Client: The target is a calcium-binding protein from Endozoicomonadaceae, possibly just one domain of it: MDIQHQPSMQNLIEDEIVVDCYDSEEVVSGWYHWLYDQMKFPFTARCIHETRGSLLRVDETVTVTDMGDMDECDAGMRVLIEWKDRTCSVPLEQLVYEGEDKNTQQAIKVWNYWMQQGYSF

The starting minibinder is: MSEFEKAYKIALKRALKALKENGITDPKYVAEFQKKFRELLKERYEIHAAKMKAKGEPLEPEKFAELTYLYVMTRLRPLMRKYRKALQ

Predicted structure:
């Protein structure tokens, strides 16, 4: 699924995820709870790009175990991963999900769509 | 009391203060709001409790209430807006 404007995802975001949100804290809370509902933890994911503040390299496979702390999501949603016997927090958009759970697939696609539109909190 | 009831008492106290600060004091509106607030909070609690049980982790009602309050209030914003219009 590519990065272009997609009206069905846009409507889902506006009508369900951030509906009636007025400020950034409310938008963060809306996304946090929607992702918490949709994603079936734990799941396996793969790193698709490198970013500052994360040690993951492209194509590394990790286990995603939970949402990150909501207090740490002011610049984007974060998830907890198990990596080299440690738990780390990484941006959700650093990861791709290639498993079978439909809700997890949709959640990550919708989050990546939102990030690609250049939205911020 | 149950873990949910602990969380509900904490979150409801905040919510009722917010209603008062927004001028929503009519007992009928407050009662309706409280009912819907409880229903939504319980829905959130059931999702949370199922996930914590699957992980073998304890329910923490104070933390749940803190995490979930803003989400529920935001979902009830149209109702509060409706009440404010009715009171004008």

Consultant: Every structure and effect on binding here is a computational prediction, not a measurement.

Client: The first trial changes the binder's K to I at position 51 and P to R at position 78. Does that hurt or help?

Consultant: It hurts predicted binding badly. K51, in helix 2, lies against target Y36 and hydrogen-bonds to its backbone, which isoleucine's side chain cannot do. P78, in helix 3, touches target D20. The variant has no reliable pose, and neither replacement can be blamed alone.

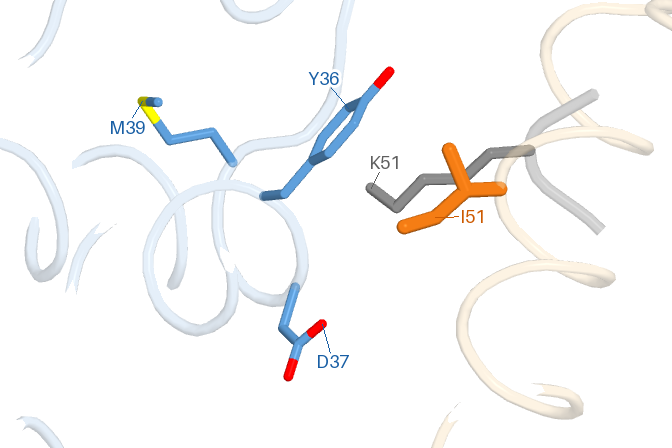
K to I at position 51 near target Y36, D37 and M39, with the old side chain gray, the new one orange and target residues blue. Throughout, dashed lines are the polar contacts of just the one model drawn; a bond that most other predictions lack is treated as absent in the text.

Client: What is the consequence of R to F at position 75?

Consultant: Greatly reduced binding is predicted, with no dependable pose. R75, in helix 3, hydrogen-bonds to the backbone of target E16. Phenylalanine has neither a donor nor a positive charge, so it probably suits this acidic patch poorly.

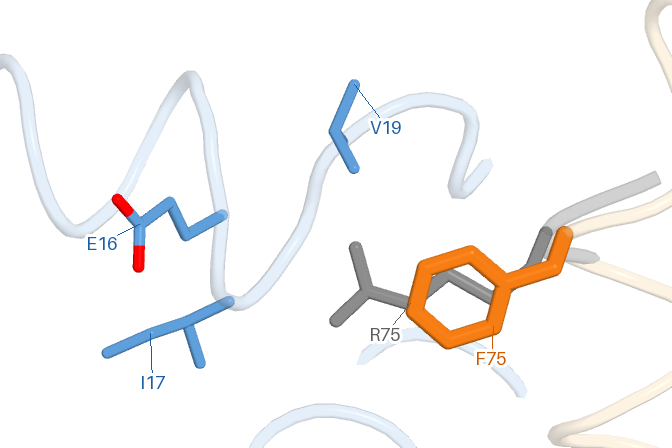
R to F at position 75 near target E16, I17 and V19.

Client: Does R to Q at position 77 undermine the incumbent, our best design so far?

Consultant: No, it keeps pace in the predictions, so the incumbent stays. R77, in helix 3, touches target D20 and Y22, hydrogen-bonds to the D20 backbone and forms a salt bridge with E26. Glutamine keeps Y22 and hydrogen-bonds to E26, which may suffice. Binder R81 loses its bridge to target D20, while I47 and K51 gain contact with target D37.

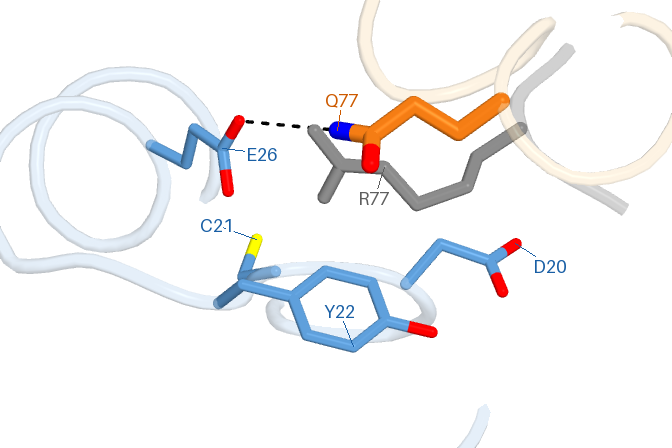
R to Q at position 77 near target D20, Y22 and E26.

Client: Will R to H at position 44 let the binder engage more strongly?

Consultant: No, less strongly, by prediction. Histidine in this helix 2 position still meets target H33 but loses arginine's salt bridge to target D37, plausibly because it is shorter and mostly uncharged. New contacts from binder I47 and H48 apparently do not compensate.

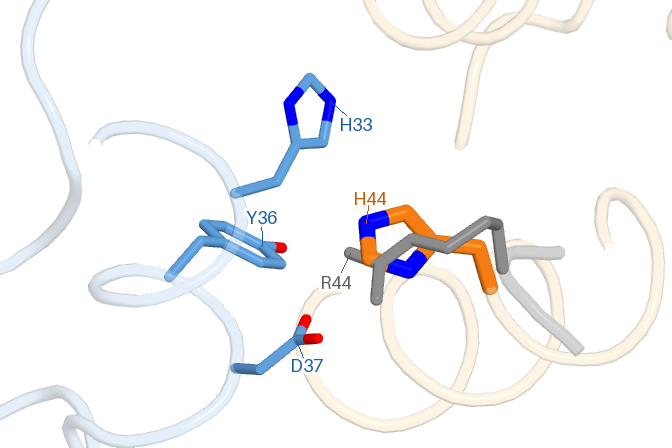
R to H at position 44 near target H33, Y36 and D37.

Client: How does K to Y at position 51 change binding?

Consultant: It sharply erodes predicted binding, leaving no trustworthy pose. Tyrosine may be too bulky to sit against target Y36 and reproduce lysine's backbone hydrogen bond.

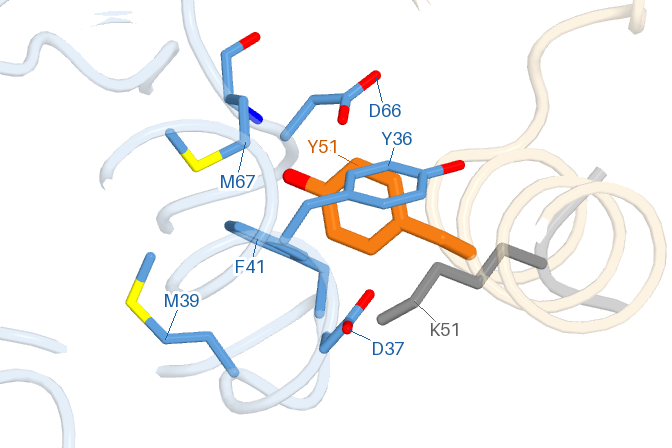
K to Y at position 51, laid onto the earlier design's pose, near target Y36, F41 and D66.

Client: Does pairing T to H at position 68 with Y to D at position 71 hurt or help?

Consultant: It hurts greatly in the prediction, and no convincing pose emerges. In helix 3, T68 only grazes target H33, while Y71 rests on it. Added bulk at 68 or an acid replacing the ring at 71 could be responsible; this trial cannot separate them.

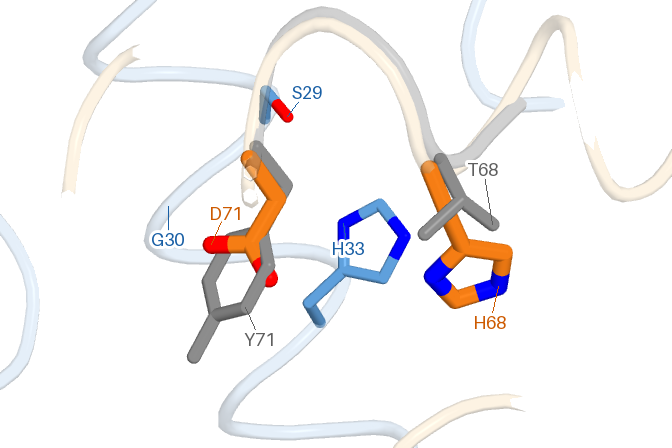
T to H at position 68 and Y to D at position 71, laid onto the earlier design's pose, near target S29, G30 and H33.

Client: What follows from L to F at position 70?

Consultant: Much weaker predicted binding, with the pose left uncertain. L70, in helix 3, fits against target E25 and E26, where a rigid ring probably lacks room.

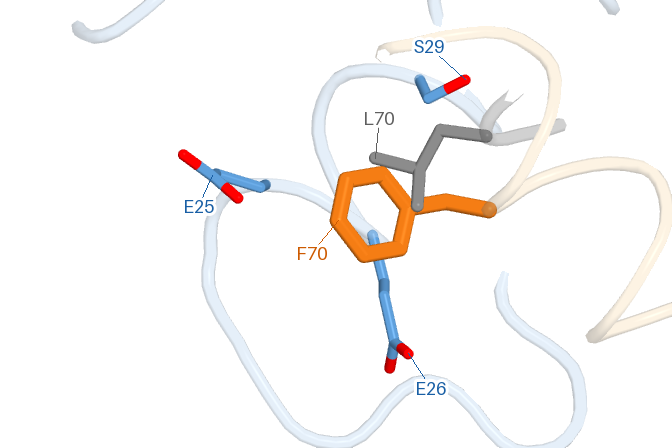
L to F at position 70 near target E25, E26 and S29.

Client: Does L to I at position 40 undermine the incumbent?

Consultant: No, it improves predicted binding and becomes the incumbent. Neither side chain at this helix 2 position steadily touches the target, and binder I47 actually loses contact with target Y36. The contacts do not explain the gain.

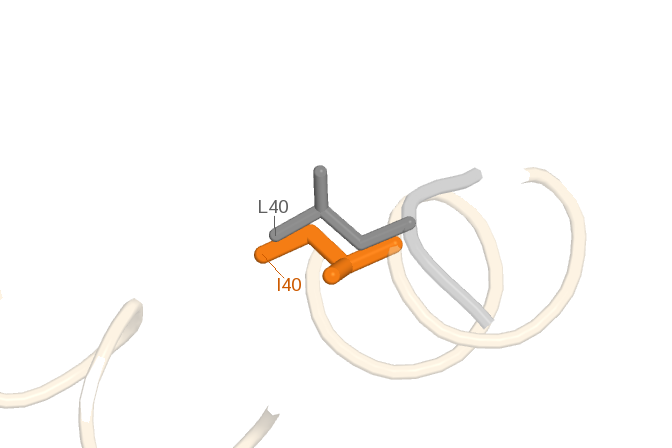
L to I at position 40, with no target residue close enough to draw.

Client: Will K to H at position 51 make the binder engage more strongly?

Consultant: No, about as strongly, by prediction, so it is not kept. Lysine's hydrogen bonds to the backbone of target Y36 and M39 disappear. Histidine still lies against Y36, and also touches and hydrogen-bonds to target D66. That looks like an even trade.

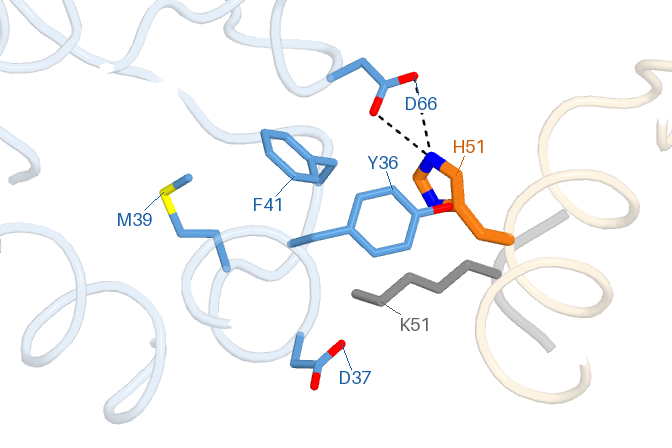
K to H at position 51 near target Y36, M39 and D66.

Client: How does K to H at position 51 together with T to V at position 68 change binding?

Consultant: It greatly boosts predicted binding, and both replacements enter the incumbent. H51 again spans target Y36 and D66, with binder I47 and H48 gaining contact with Y36, and K55 with D66. V68 rests on target H33, as T68 does in the preceding incumbent. Since H51 alone is neutral, valine appears decisive, at least alongside it. Swapping a hydroxyl for a methyl may suit the H33 ring better.

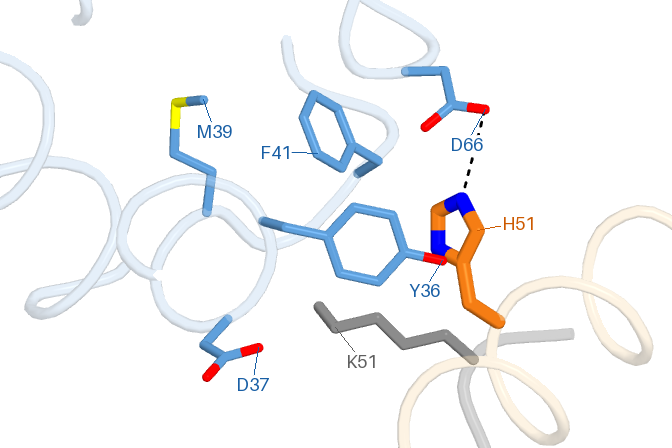
K to H at position 51 in the paired variant, near target Y36, M39 and D66.

Client: Does L to S at position 67 hurt or help?

Consultant: It hurts predicted binding severely. L67, in helix 3, nestles against target Y32, H33 and M70. Serine keeps only the backbone hydrogen bond to H33, and binder H48 lets go of target Y36. This patch seems to need a sizeable nonpolar side chain.

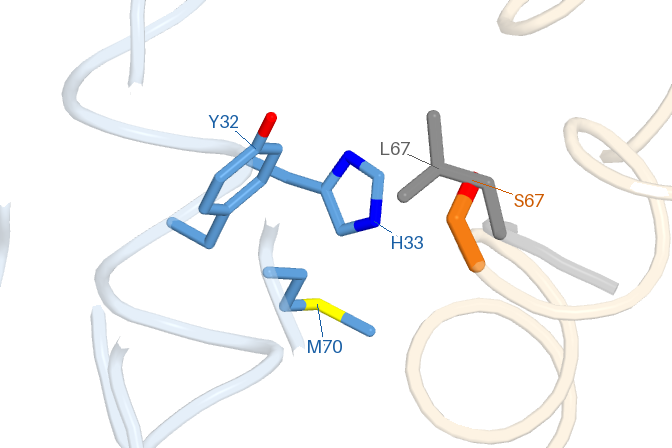
L to S at position 67 near target Y32, H33 and M70.

Client: What is the consequence of E to K at position 66?

Consultant: Predicted binding is essentially unaltered, so the incumbent stands. E66, in helix 3, has no steady target contact, whereas lysine forms a salt bridge with target D71. An exposed bridge may gain little over contact with water.

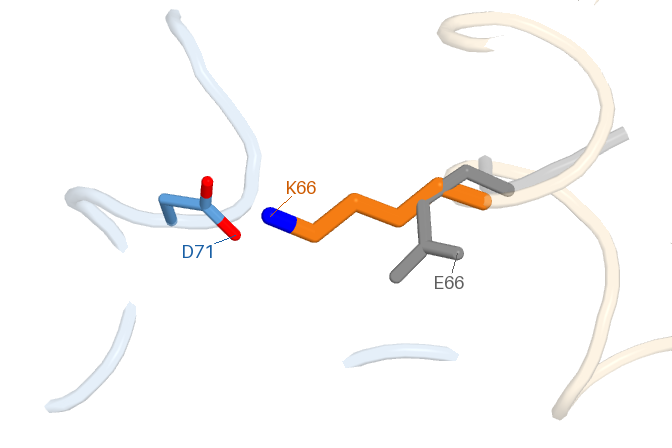
E to K at position 66 near target D71.

Client: Does M to E at position 80 undermine the incumbent?

Consultant: No, it builds on it in the predictions and is carried forward. Neither residue at this helix 3 position steadily contacts the target. Binder T74 shifts from target D20 to E26, and binder P78 leaves D20. The benefit may be indirect; the contacts give no clear reason.

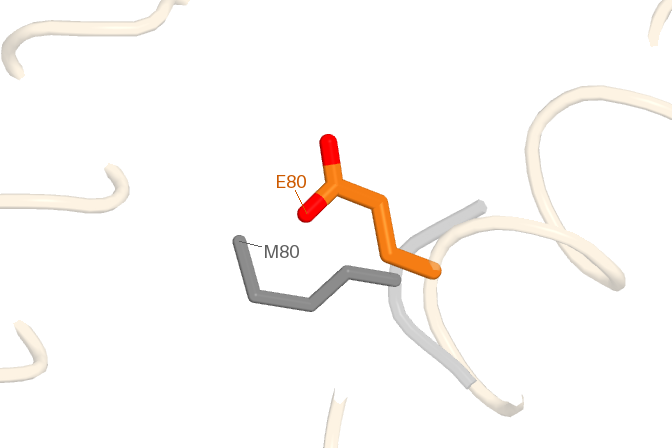
M to E at position 80, with no target residue near enough to show.

Client: Will R to T at position 75 with R to K at position 77 give stronger engagement?

Consultant: No, predicted engagement is far weaker. K77 preserves arginine's contacts with target D20, Y22 and E26, but T75 loses the hydrogen bond to target E16. Binder R44 and H48 also lose packing on target H33 and Y36, respectively. Position 75 is the likelier cause, given the phenylalanine trial, though the pair leaves that unproven.

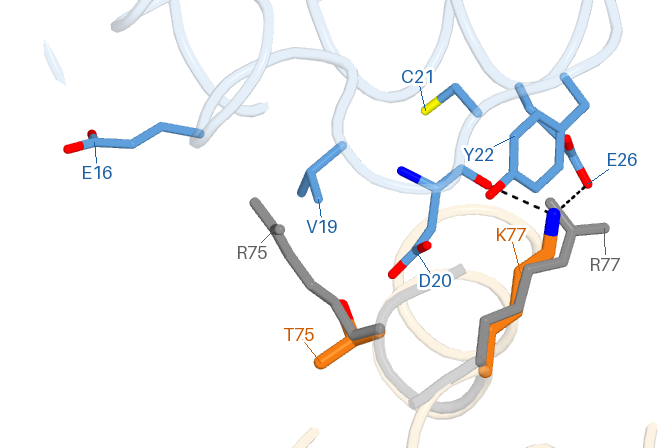
R to T at position 75 and R to K at position 77 near target E16, D20, Y22 and E26.

Client: How does K to L at position 55 change binding?

Consultant: It erodes predicted binding heavily. K55, in helix 2, lies against target D66 and forms a salt bridge with it. Leucine merely brushes target T65 and D66, suggesting that lysine's reach and charge matter here.

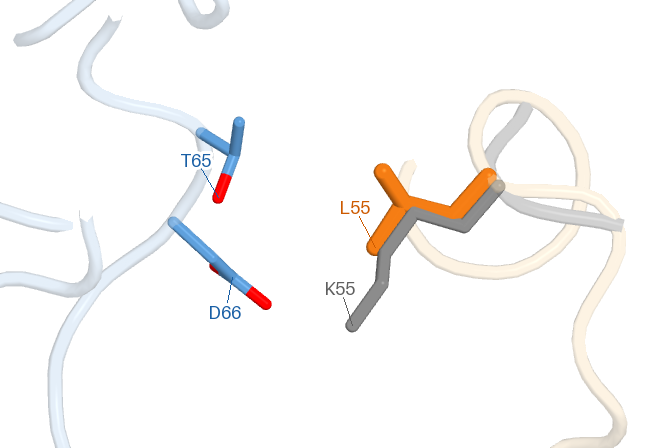
K to L at position 55 near target T65 and D66.

Client: Does L to V at position 70 hurt or help?

Consultant: Neither, by prediction, and L70 stays. Valine keeps target E25 and E26 and adds S29, while binder T74 returns from target E26 to D20. The site seems to accept a smaller aliphatic group more readily than a ring.

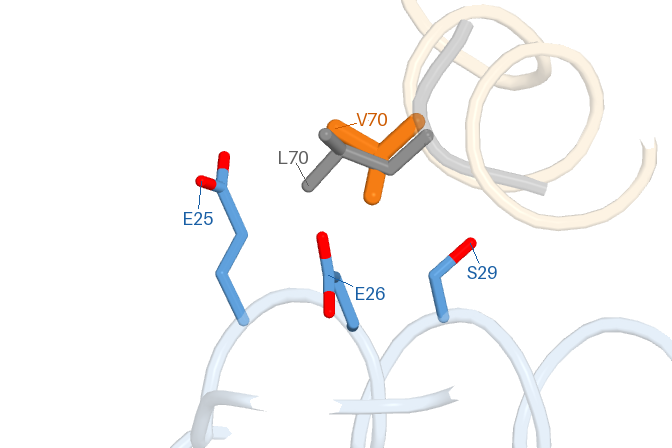
L to V at position 70 near target E25, E26 and S29.

Client: What follows from R to A at position 77?

Consultant: Greatly reduced predicted binding. Alanine still touches target D20 but loses the backbone hydrogen bond, the Y22 contact and the E26 salt bridge. Since glutamine is tolerated in an earlier design, reaching Y22 and E26 probably matters more than charge itself.

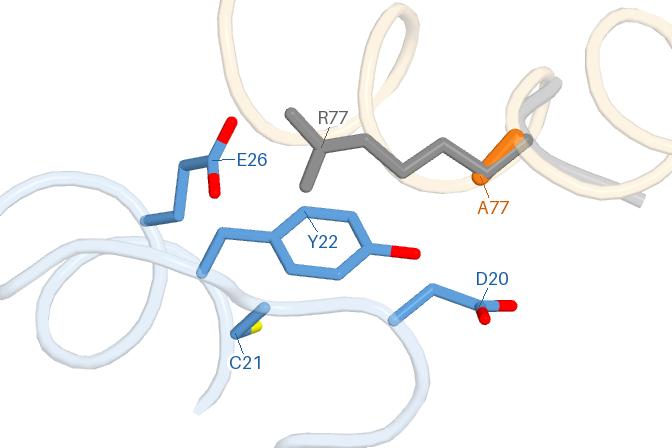
R to A at position 77 near target D20, Y22 and E26.

Client: Which design is best overall, and what does this target want?

Consultant: The best carries L to I at position 40, K to H at position 51, T to V at position 68 and M to E at position 80. It has a confidently modelled interface and is predicted to bind far better than the start: MSEFEKAYKIALKRALKALKENGITDPKYVAEFQKKFREILKERYEIHAAHMKAKGEPLEPEKFAELVYLYVMTRLRPLERKYRKALQ

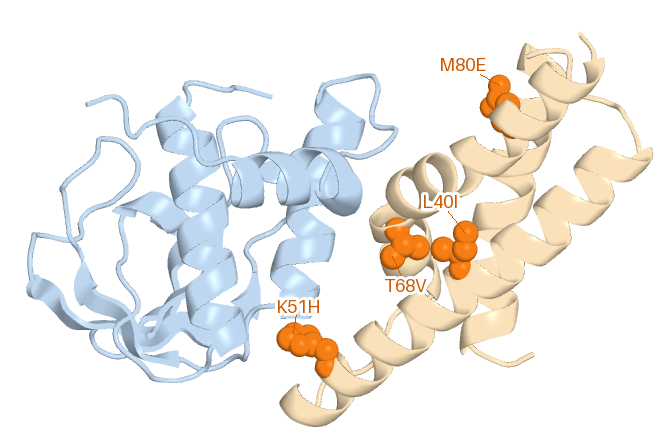
The final complex, with the target pale blue, the binder pale orange and side chains differing from the start as orange spheres.

The predictions favor close packing on the target's Y32, H33, Y36 and M70, flanked by polar partners for its acids. On binder helix 3, that means nonpolar L67 and V68 and aromatic Y71 around target H33, plus leucine or valine at 70. R75 reaches the target's E16 backbone, position 77 needs a long polar side chain for Y22 and E26, and R81 pairs with D20.

On binder helix 2, they favor R44 for target D37, I47 and H48 against Y36, H51 between Y36 and D66, and K55 for D66. I40 and E80 help without steady target contact.

They disfavor tyrosine at 51, phenylalanine at 70, very small side chains at 67 or 77, and giving up the basic residues at 44, 55 or 75.